# Varying an antibody Fv against a HicA family toxin

An arginine at the end of a helix, one turn from an exposed phenylalanine, marked the binding site on this bacterial HicA family toxin from a type II toxin-antitoxin system. The structures and binding effects described here were all computed, and none was measured.

Target sequence: MTEINKLLFRILRGASDNNIPFDGICHLLRKLGFQERVRGSHYIFTKEGAVEILNLQPKEGNAKVYQVKQVCQIILKYHLGDQDE

Starting Fv: VH: EVQLVESGAEVKKPGSSVKVSCKASGDGFSRAYISWVRQAPGQGLEWMGGIIAKPGYTNYAQKFQGRVTITADESTSTAYMELSSLRSEDTAVYYCARDGLGLEGVSEDAYAFAVWGQGTTVTVSS VL: QSALTQPASVSGSLGQSVTISCTGSSSDLGDDNYVSWYQQHPGKAPNLMIYDSNRASGVSNRFSGSKSGNTASLTISGLQAEDEADYYCSSLRGILRSVFGGGTKLTVL

In silico complex, binder last:
């Protein structure tokens, strides 16, 4: 299991939401096909076919808990964690 | 500690459906990954799909897509697998299994089937 | 067409060692993939033995797992009669999608 897949598993099960590394969740979103734009300390993620716009901001190197939950809900809504080989 | 107890054996006719239950004891049901694995007579293990009850993630093996539905009831700590349009080749023992979340001796990041139900025999015959 | 290939059977004498192989593609068994091993006696549910080279709780130190390249191996030393069983490897394919090997029947002579 790759480090990104371990992170995705943690996000999906809702475990340790306050300890999700910010760089890690950004890498995950890029791997899931989100386009990243940076404005100051804000990281804006969009994806073709998804109506949501993710506006993420680090807190002491981690993603904020509500942002992790937002990412989880988008992954569920669009079945992004249900990828075939 | 953690145990999985499945519902009793079933005899079904072709074309019908079966719903097998898997009741978990102990903590951690809602966040554990619970899978369904079947074994036809004399054959190997075959993963069918799985669920994390909270926040409601489900995943299905491609072979069973469209015929299997996996659900969970957090209030009773019970997972369900329903298989529709039954055929004779669906005759098998159906196991539920869960990962090692919260168990000693298995890392919470490690994905493995640490606890297994006793199996439910489903026989499909006319 | 199991994605993971195991020999159909292996045998060994009491007190000896055997190794059961599990071979797959780089996507199923490459360097990043987690591998687990299960023992199943007739009429019983499978039992977790090895997860990513670690023994599960209560499993004898006679059992060890390793992986090199696209091949995972379960080694059982000091064979005992009760080791006679079916053994399955398993890995993840994609996110939380499991695959099993076809199984290996171990006969203790």
């Amino acid at each position: 299991m790759t480090e990104i897949n371990k992170l995705l598993f943690r996000i999906l099960r809702g475990a340790s939401d306050n300890n999700i590394p910010f760089d890690g969740i950004c890498h995950l979103l890029r791997k899931l096909g989100f386009q990243e734009r940076v404005r100051g300390s804000h990281y804006i993620f969009t994806k073709e076919g998804a109506v949501e716009i993710l506006n993420l901001q680090p807190k002491e190197g981690n993603a904020k808990v509500y942002q992790v939950k937002q990412v989880c809900q988008i992954i569920l809504k669009y079945h992004l964690g249900d990828q075939d080989e | 500690e953690v145990q999985l107890v499945e519902s009793g054996a079933e005899v079904k006719k072709p074309g019908s459906s079966v719903k097998v239950s898997c009741k978990a004891s102990g903590d951690g049901f809602s966040r554990a990954y619970i899978s369904w694995v079947r074994q036809a007579p004399g054959q190997g293990l075959e993963w069918m799909g799985g669920i994390i009850a909270k926040p409601g993630y489900t995943n299905y093996a491609q072979k069973f897509q469209g015929r299997v539905t996996i659900t969970a009831d957090e209030s009773t700590s019970t997972a369900y697998m329903e298989l529709s349009s039954l055929r004779s080749e669906d005759t098998a023992v159906y196991y539920c299994a869960r990962d090692g979340l919260g168990l000693e001796g298995v890392s919470e990041d490690a994905y493995a089937f640490a606890v297994w139900g006793q199996g439910t025999t489903v026989t499909v015959s006319s | 067409q199991s994605a993971l290939t195991q020999p159909a059977s292996v045998s060994g004498s009491l007190g000896q060692s055997v190794t059961i192989s599990c071979t797959g593609s780089s996507s199923d068994l490459g360097d990043d993939n987690y591998v687990s091993w299960y023992q199943q006696h007739p009429g019983k549910a499978p039992n977790l033995m090895i997860y990513d080279s670690n023994r599960a709780s209560g499993v004898s130190n006679r059992f060890s797992g390793s992986k090199s390249g696209n091949t995972a191996s379960l080694t059982i030393s000091g064979l005992q009669a009760e080791d006679e069983a079916d053994y399955y490897c398993s890995s993840l394919r994609g996110i939380l999608r499991s695959v099993f090997g076809g199984g290996t029947k171990l006969t203790v002579l």

Residues were numbered sequentially along each chain, rather than by an antibody scheme. At the start, the heavy chain covered the target's Arg13, Phe9 and Leu12, while the light chain reached its N-terminus. Each mutant was built from and compared with the reference, the best design up to that point.

## Mutant 1: light-chain N33D

Light-chain N33D left predicted affinity about the same. In this CDR-L1 position, asparagine only grazed target Met1, and aspartate only grazed Met1 and Thr2, so the new charge probably had little to act on. The starting design remained the reference.

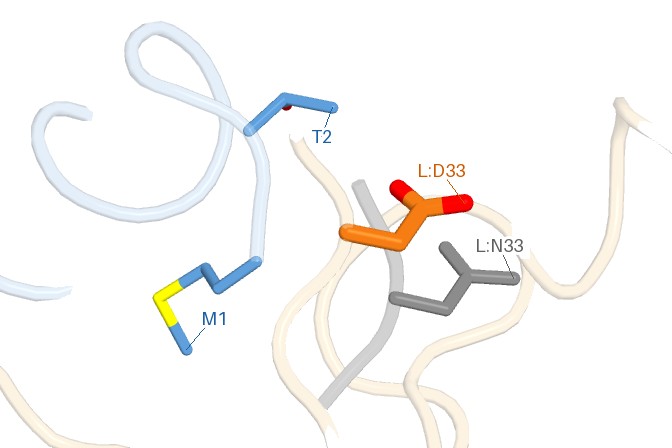
Light-chain N33D, with the old side chain in gray, the new one in orange, and target Met1 and Thr2 in blue. Throughout, dashed lines are the polar contacts of just the one model drawn; only those that persist from model to model count as bonds in the text.

## Mutant 2: heavy-chain Y33A/L101Y

With heavy-chain Y33A/L101Y, predicted affinity rose. Alanine in CDR-H1 gave up the tyrosine's packing against target Phe9, while the new CDR-H3 tyrosine lay against target Arg13, as leucine had. The pose shifted, and heavy-chain Asp109 gained a salt bridge to target Lys6.

An aromatic ring can stack on arginine's flat, charged end, and the alanine may have made room for the shift, but neither substitution was tested alone. Both were carried forward.

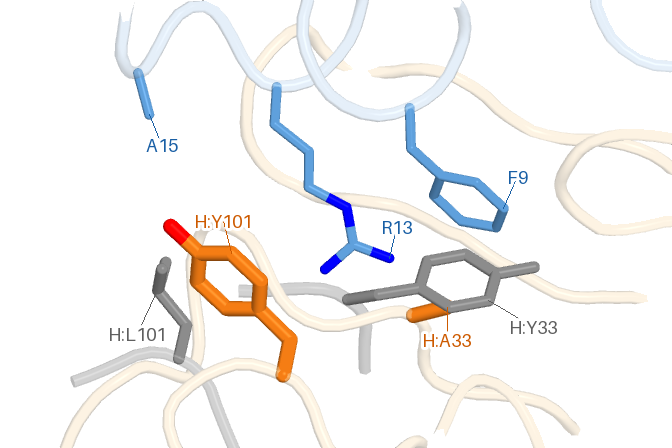
Heavy-chain Y33A/L101Y with target Phe9, Arg13 and Ala15.

## Mutant 3: light-chain D32S

The light-chain D32S mutant was predicted to bind more tightly. The CDR-L1 aspartate had contacted target Thr2 and Asn5 and formed a salt bridge with Lys31, whereas serine only brushed the N-terminus. Elsewhere, heavy-chain Ile52 gained packing against target Phe9, Leu12 and Arg13. Releasing polar contacts at the edge may have let the centre settle more snugly. This mutant became the reference.

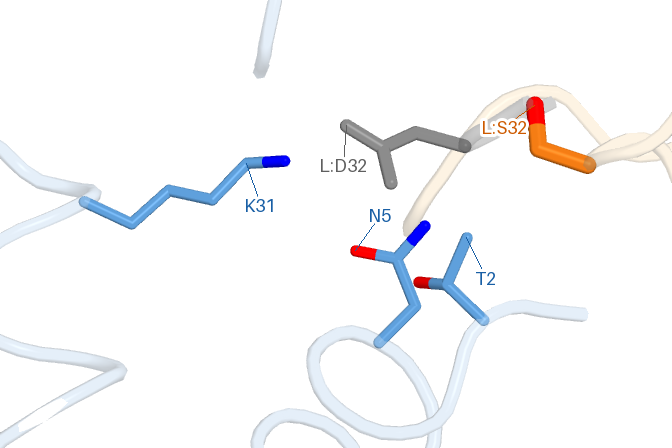
Light-chain D32S with target Thr2, Asn5 and Lys31.

## Mutant 4: light-chain L92V

Light-chain L92V made predicted affinity fall sharply. Leucine in CDR-L3 had rested against target Met1 and Phe9, but valine held no lasting contact. Although also hydrophobic, valine is one carbon shorter and probably could not span the gap. Leucine stayed.

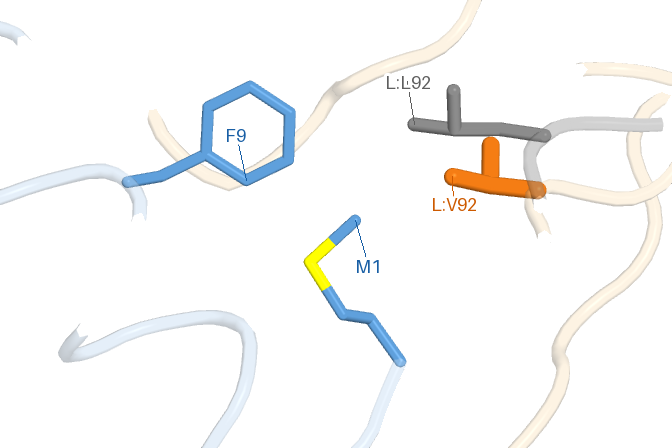
Light-chain L92V with target Met1 and Phe9.

## Mutant 5: light-chain L96F/R97Y

Carrying light-chain L96F/R97Y, the Fv was predicted to bind more weakly. In CDR-L3, phenylalanine pressed against target Phe9, which leucine had hardly reached, but tyrosine lost the arginine's salt bridge to target Asp82. Some heavy-chain packing on target Leu12 and Arg13 also disappeared. Either the lost charge or the added bulk could have been responsible, and the pair was dropped.

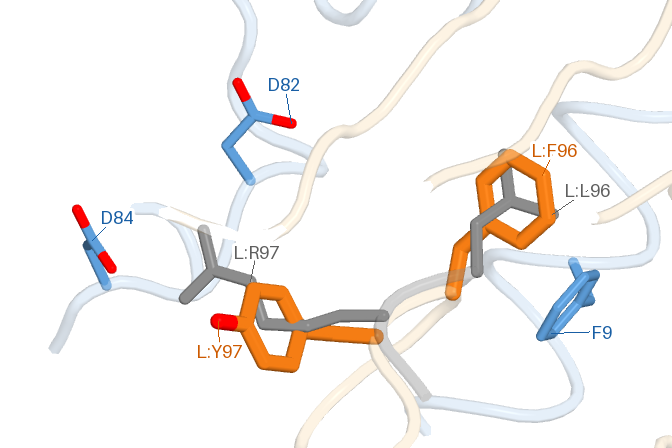
Light-chain L96F/R97Y with target Phe9, Asp82 and Asp84.

## Mutant 6: light-chain Y34R

After light-chain Y34R, predicted affinity fell steeply. The CDR-L1 tyrosine had packed against target Met1, whereas arginine lay against Thr2 and brought its positive charge close to target Lys6. Repulsion, together with the loss of a ring beside methionine, offered a likely explanation. Tyrosine was retained.

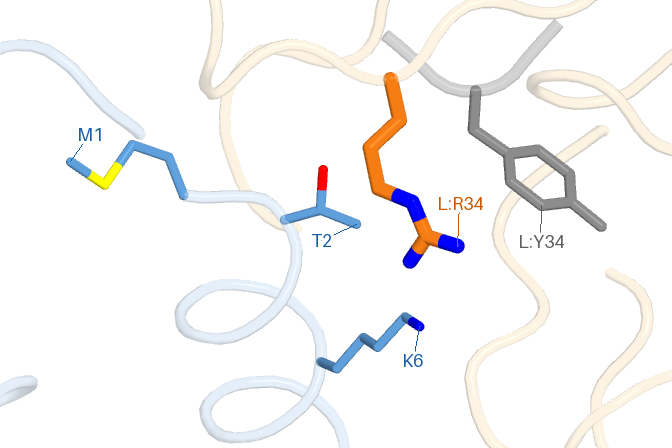
Light-chain Y34R with target Met1, Thr2 and Lys6.

## Mutant 7: light-chain I95W

The light-chain I95W mutant was predicted to bind far more weakly. Isoleucine in CDR-L3 had fitted against target Leu8, Phe9 and Leu12. Tryptophan exchanged Leu8 for Arg13, and heavy-chain Ile52 lost its hold on target Phe9 and Arg13. The large ring seemed to intrude on surface that the heavy chain had used, and it was not kept.

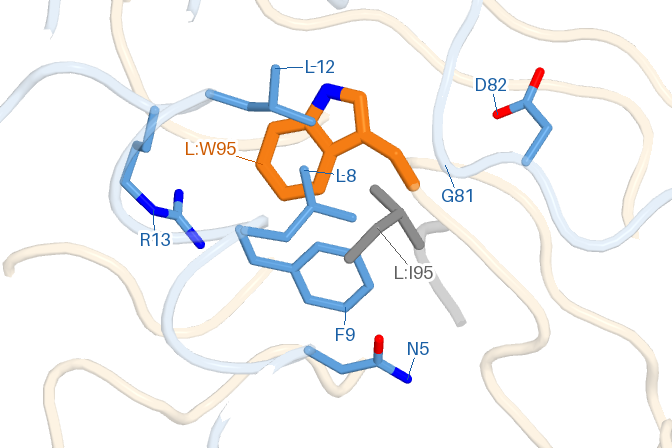
Light-chain I95W with target residues including Leu8, Phe9, Leu12 and Arg13.

## Mutant 8: heavy-chain Y111V

Heavy-chain Y111V brought a large fall in predicted affinity. Both side chains contacted target Met1 and Phe9 from CDR-H3, so the direct partners did not explain the result. Heavy-chain Ile52, however, came away from target Phe9, Leu12 and Arg13, suggesting that the ring had helped to seat the wider interface. The reference kept its tyrosine.

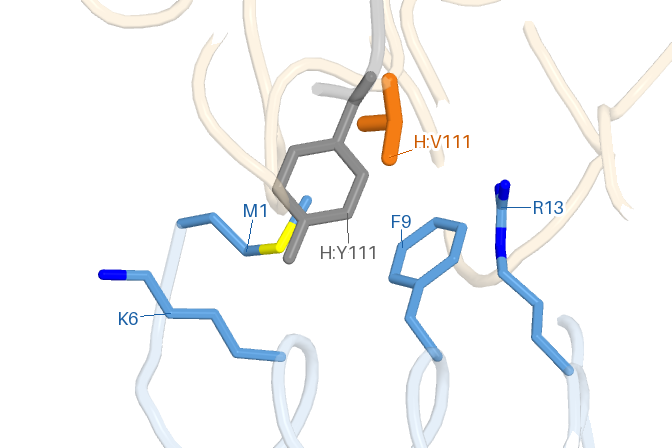
Heavy-chain Y111V with target Met1, Lys6, Phe9 and Arg13.

## Mutant 9: heavy-chain P55S

With heavy-chain P55S, the Fv was predicted to bind more tightly. Proline in CDR-H2 had simply leaned on target Leu12. Serine preserved that contact, reached target Leu76 and hydrogen-bonded to the Leu12 backbone, while heavy-chain Arg31 and Lys54 gained contacts with target Arg13.

Proline cannot donate a hydrogen bond, so a small donor plausibly suited the exposed backbone near the helix end. Serine joined the reference.

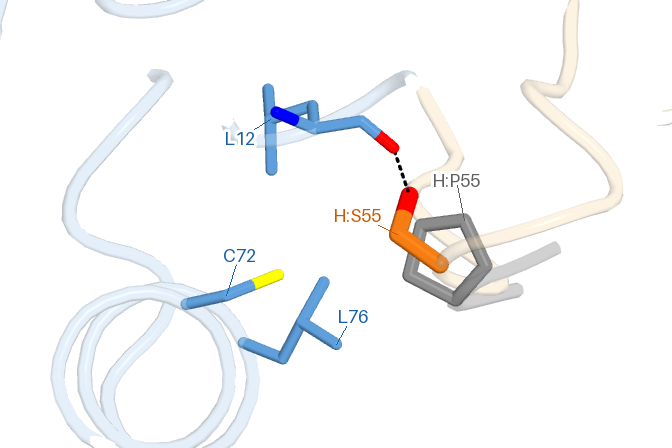
Heavy-chain P55S with target Leu12, Cys72 and Leu76.

## Mutant 10: heavy-chain R31E

Heavy-chain R31E made little difference to predicted affinity. The CDR-H1 arginine had packed against target Arg13 and hydrogen-bonded to the backbone of Arg13 and Gly14. Glutamate kept only a separate bond from its own backbone to Arg13. Tolerance of a charge reversal suggested that the side chain contributed little overall, despite its contacts. The reference was unchanged.

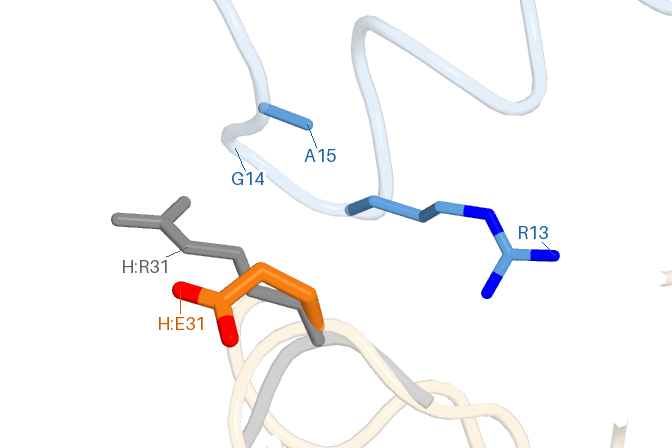
Heavy-chain R31E with target Arg13, Gly14 and Ala15.

## Mutant 11: heavy-chain S55Y

With heavy-chain S55Y, predicted affinity fell a long way. Tyrosine still touched target Leu76 but lost serine's packing and hydrogen bond at Leu12, and heavy-chain Ile52 parted from target Phe9 and Leu12. The ring was probably too large to place its hydroxyl where serine's had been. Serine stayed.

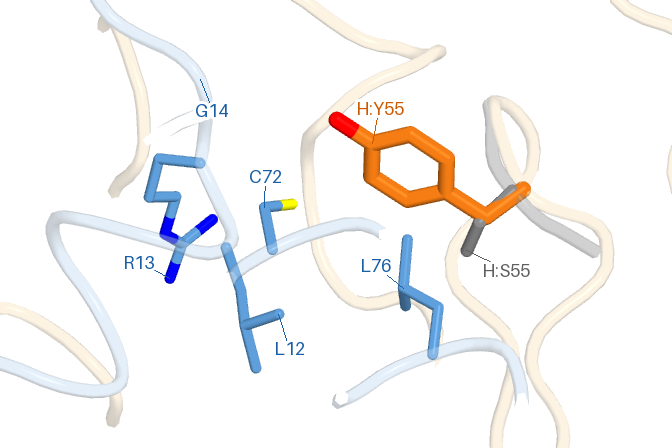
Heavy-chain S55Y, with the old binder laid onto the new pose, beside target residues including Leu12, Cys72 and Leu76.

## Mutant 12: light-chain L92M

The light-chain L92M mutant was predicted to bind about as tightly as the reference. Methionine kept leucine's contact with target Met1 but not with Phe9. Since valine had lost both and fared much worse, reaching Met1 appeared to be the main requirement. Leucine was retained.

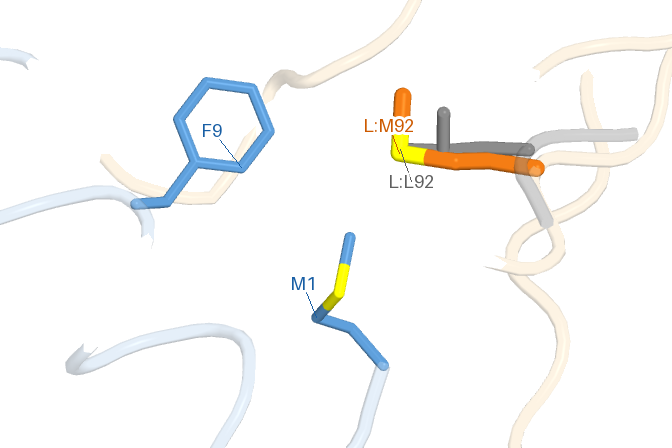
Light-chain L92M with target Met1 and Phe9.

## Mutant 13: heavy-chain S55T/Y111F

After heavy-chain S55T/Y111F, predicted affinity held roughly steady. Threonine preserved the hydrogen bond to the target's Leu12 backbone and touched Cys72 instead of Leu76. Phenylalanine kept the tyrosine's contacts with target Met1 and Phe9 and added Lys6. A small hydroxyl side chain and an aromatic ring seemed sufficient at these sites, but the pair was not adopted.

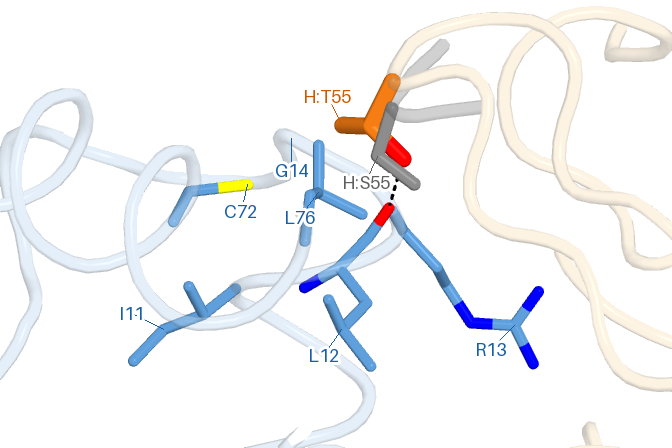
Heavy-chain S55T with target residues including Leu12, Cys72 and Leu76.

## Mutant 14: heavy-chain D99F/Y101F

The heavy-chain D99F/Y101F mutant was predicted to bind much more weakly. In CDR-H3, position 99 traded a salt bridge with target Arg13 for packing against Phe9, while the ring at 101 stayed on Arg13 and also met Phe9. Heavy-chain Glu108 formed a new bridge to target Arg13, but heavy-chain Arg31 lost contacts there.

Removing the aspartate's charge was the likelier cause, although the two substitutions were not separated. Neither was kept.

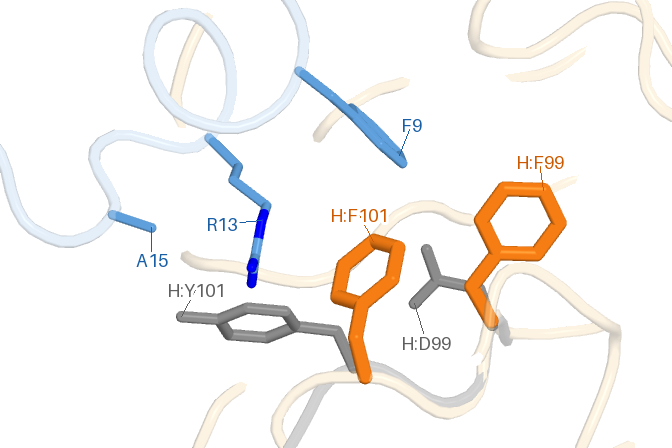
Heavy-chain D99F/Y101F with target Phe9, Arg13 and Ala15.

## Mutant 15: heavy-chain R31K/A32S

Heavy-chain R31K/A32S scarcely moved predicted affinity. Like glutamate earlier, lysine kept only the bond from its own backbone to target Arg13, again suggesting that this side chain mattered little. Serine, like alanine, merely skimmed that arginine. The reference stood.

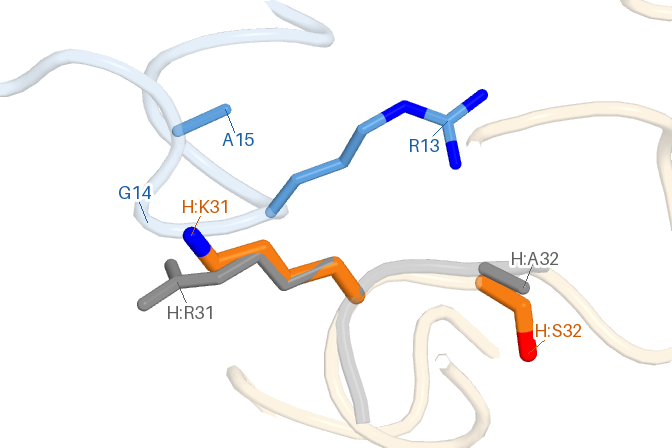
Heavy-chain R31K/A32S with target Arg13, Gly14 and Ala15.

## Mutant 16: light-chain R97H

With light-chain R97H, predicted affinity was essentially unchanged. In this reference the arginine made only glancing contact with target Asp82, in place of the earlier salt bridge. Histidine made no stable contact, but there was apparently little left to lose. Arginine remained.

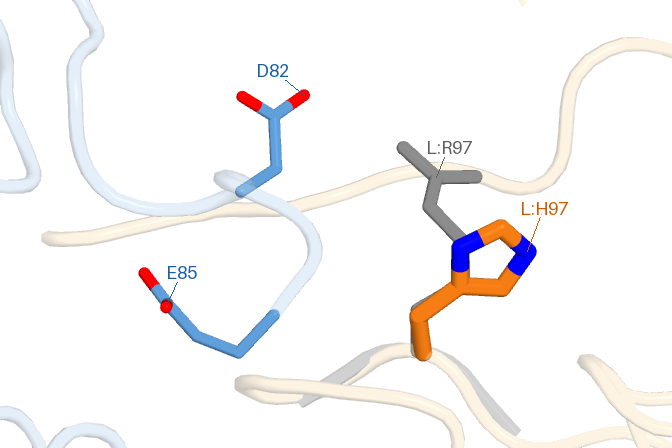
Light-chain R97H with target Asp82 and Glu85.

## Mutant 17: heavy-chain Y57E/N59S

Heavy-chain Y57E/N59S caused predicted affinity to fall sharply. In CDR-H2, tyrosine had covered target Leu12, Leu76 and Gly81, and both original residues had hydrogen-bonded to target Asp82. Glutamate lost Leu76 and bonded to the Asp82 backbone, while serine hardly reached that residue. A carboxylate probably sat poorly among leucines and beside another acid, though the serine may have shared the blame. The pair was dropped.

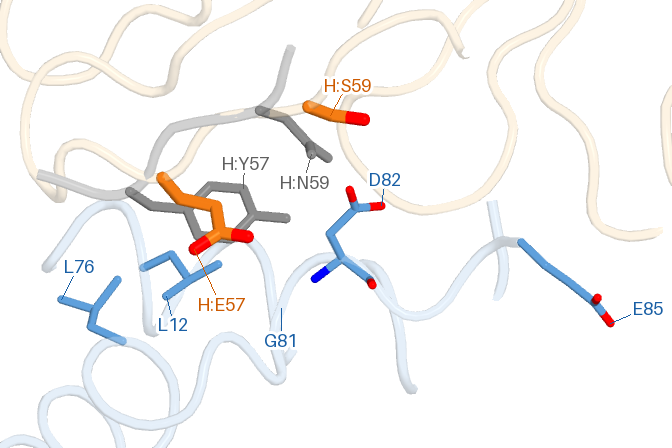
Heavy-chain Y57E/N59S with target Leu12, Leu76, Gly81, Asp82 and Glu85.

## The final design

Mutant 9 was the best overall, combining heavy-chain Y33A/P55S/L101Y with light-chain D32S. It was predicted to bind far more tightly than the starting Fv, and its interface was modelled with confidence.

Final Fv: VH: EVQLVESGAEVKKPGSSVKVSCKASGDGFSRAAISWVRQAPGQGLEWMGGIIAKSGYTNYAQKFQGRVTITADESTSTAYMELSSLRSEDTAVYYCARDGYGLEGVSEDAYAFAVWGQGTTVTVSS VL: QSALTQPASVSGSLGQSVTISCTGSSSDLGDSNYVSWYQQHPGKAPNLMIYDSNRASGVSNRFSGSKSGNTASLTISGLQAEDEADYYCSSLRGILRSVFGGGTKLTVL

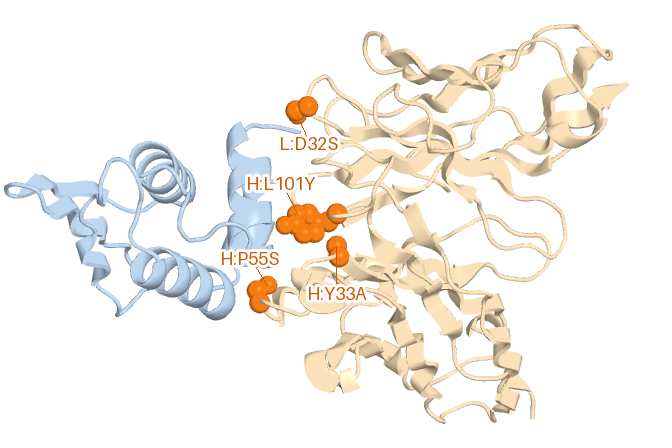
The final complex, with the target in pale blue, the Fv in pale orange, and side chains that differ from the start as orange spheres.

## What the predictions favored

Around target Arg13, the predictions favored an acid at heavy-chain 99, along with tyrosine at 101 paired with alanine at 33. Near target Leu12 and Leu76, they favored a small hydrogen-bond donor at heavy-chain 55, with Tyr57 and Asn59 of the same chain reaching target Asp82.

The target's hydrophobic Met1, Leu8 and Phe9 were best matched by an aromatic ring at heavy-chain 111 and, on the light chain, tyrosine at 34, leucine or methionine at 92, and isoleucine at 95. Serine was preferred to aspartate at light-chain 32, while heavy-chain 31 and light-chain 33 tolerated changes of charge.

The predictions argued against bulky rings at heavy-chain 55 or light-chain 95, shortened side chains facing target Met1, positive charge beside target Lys6, and probably an acid at heavy-chain 57. Many of the weaker mutants also loosened heavy-chain Ile52 from the target helix, so the favored designs were those that met each local need while preserving that central packing.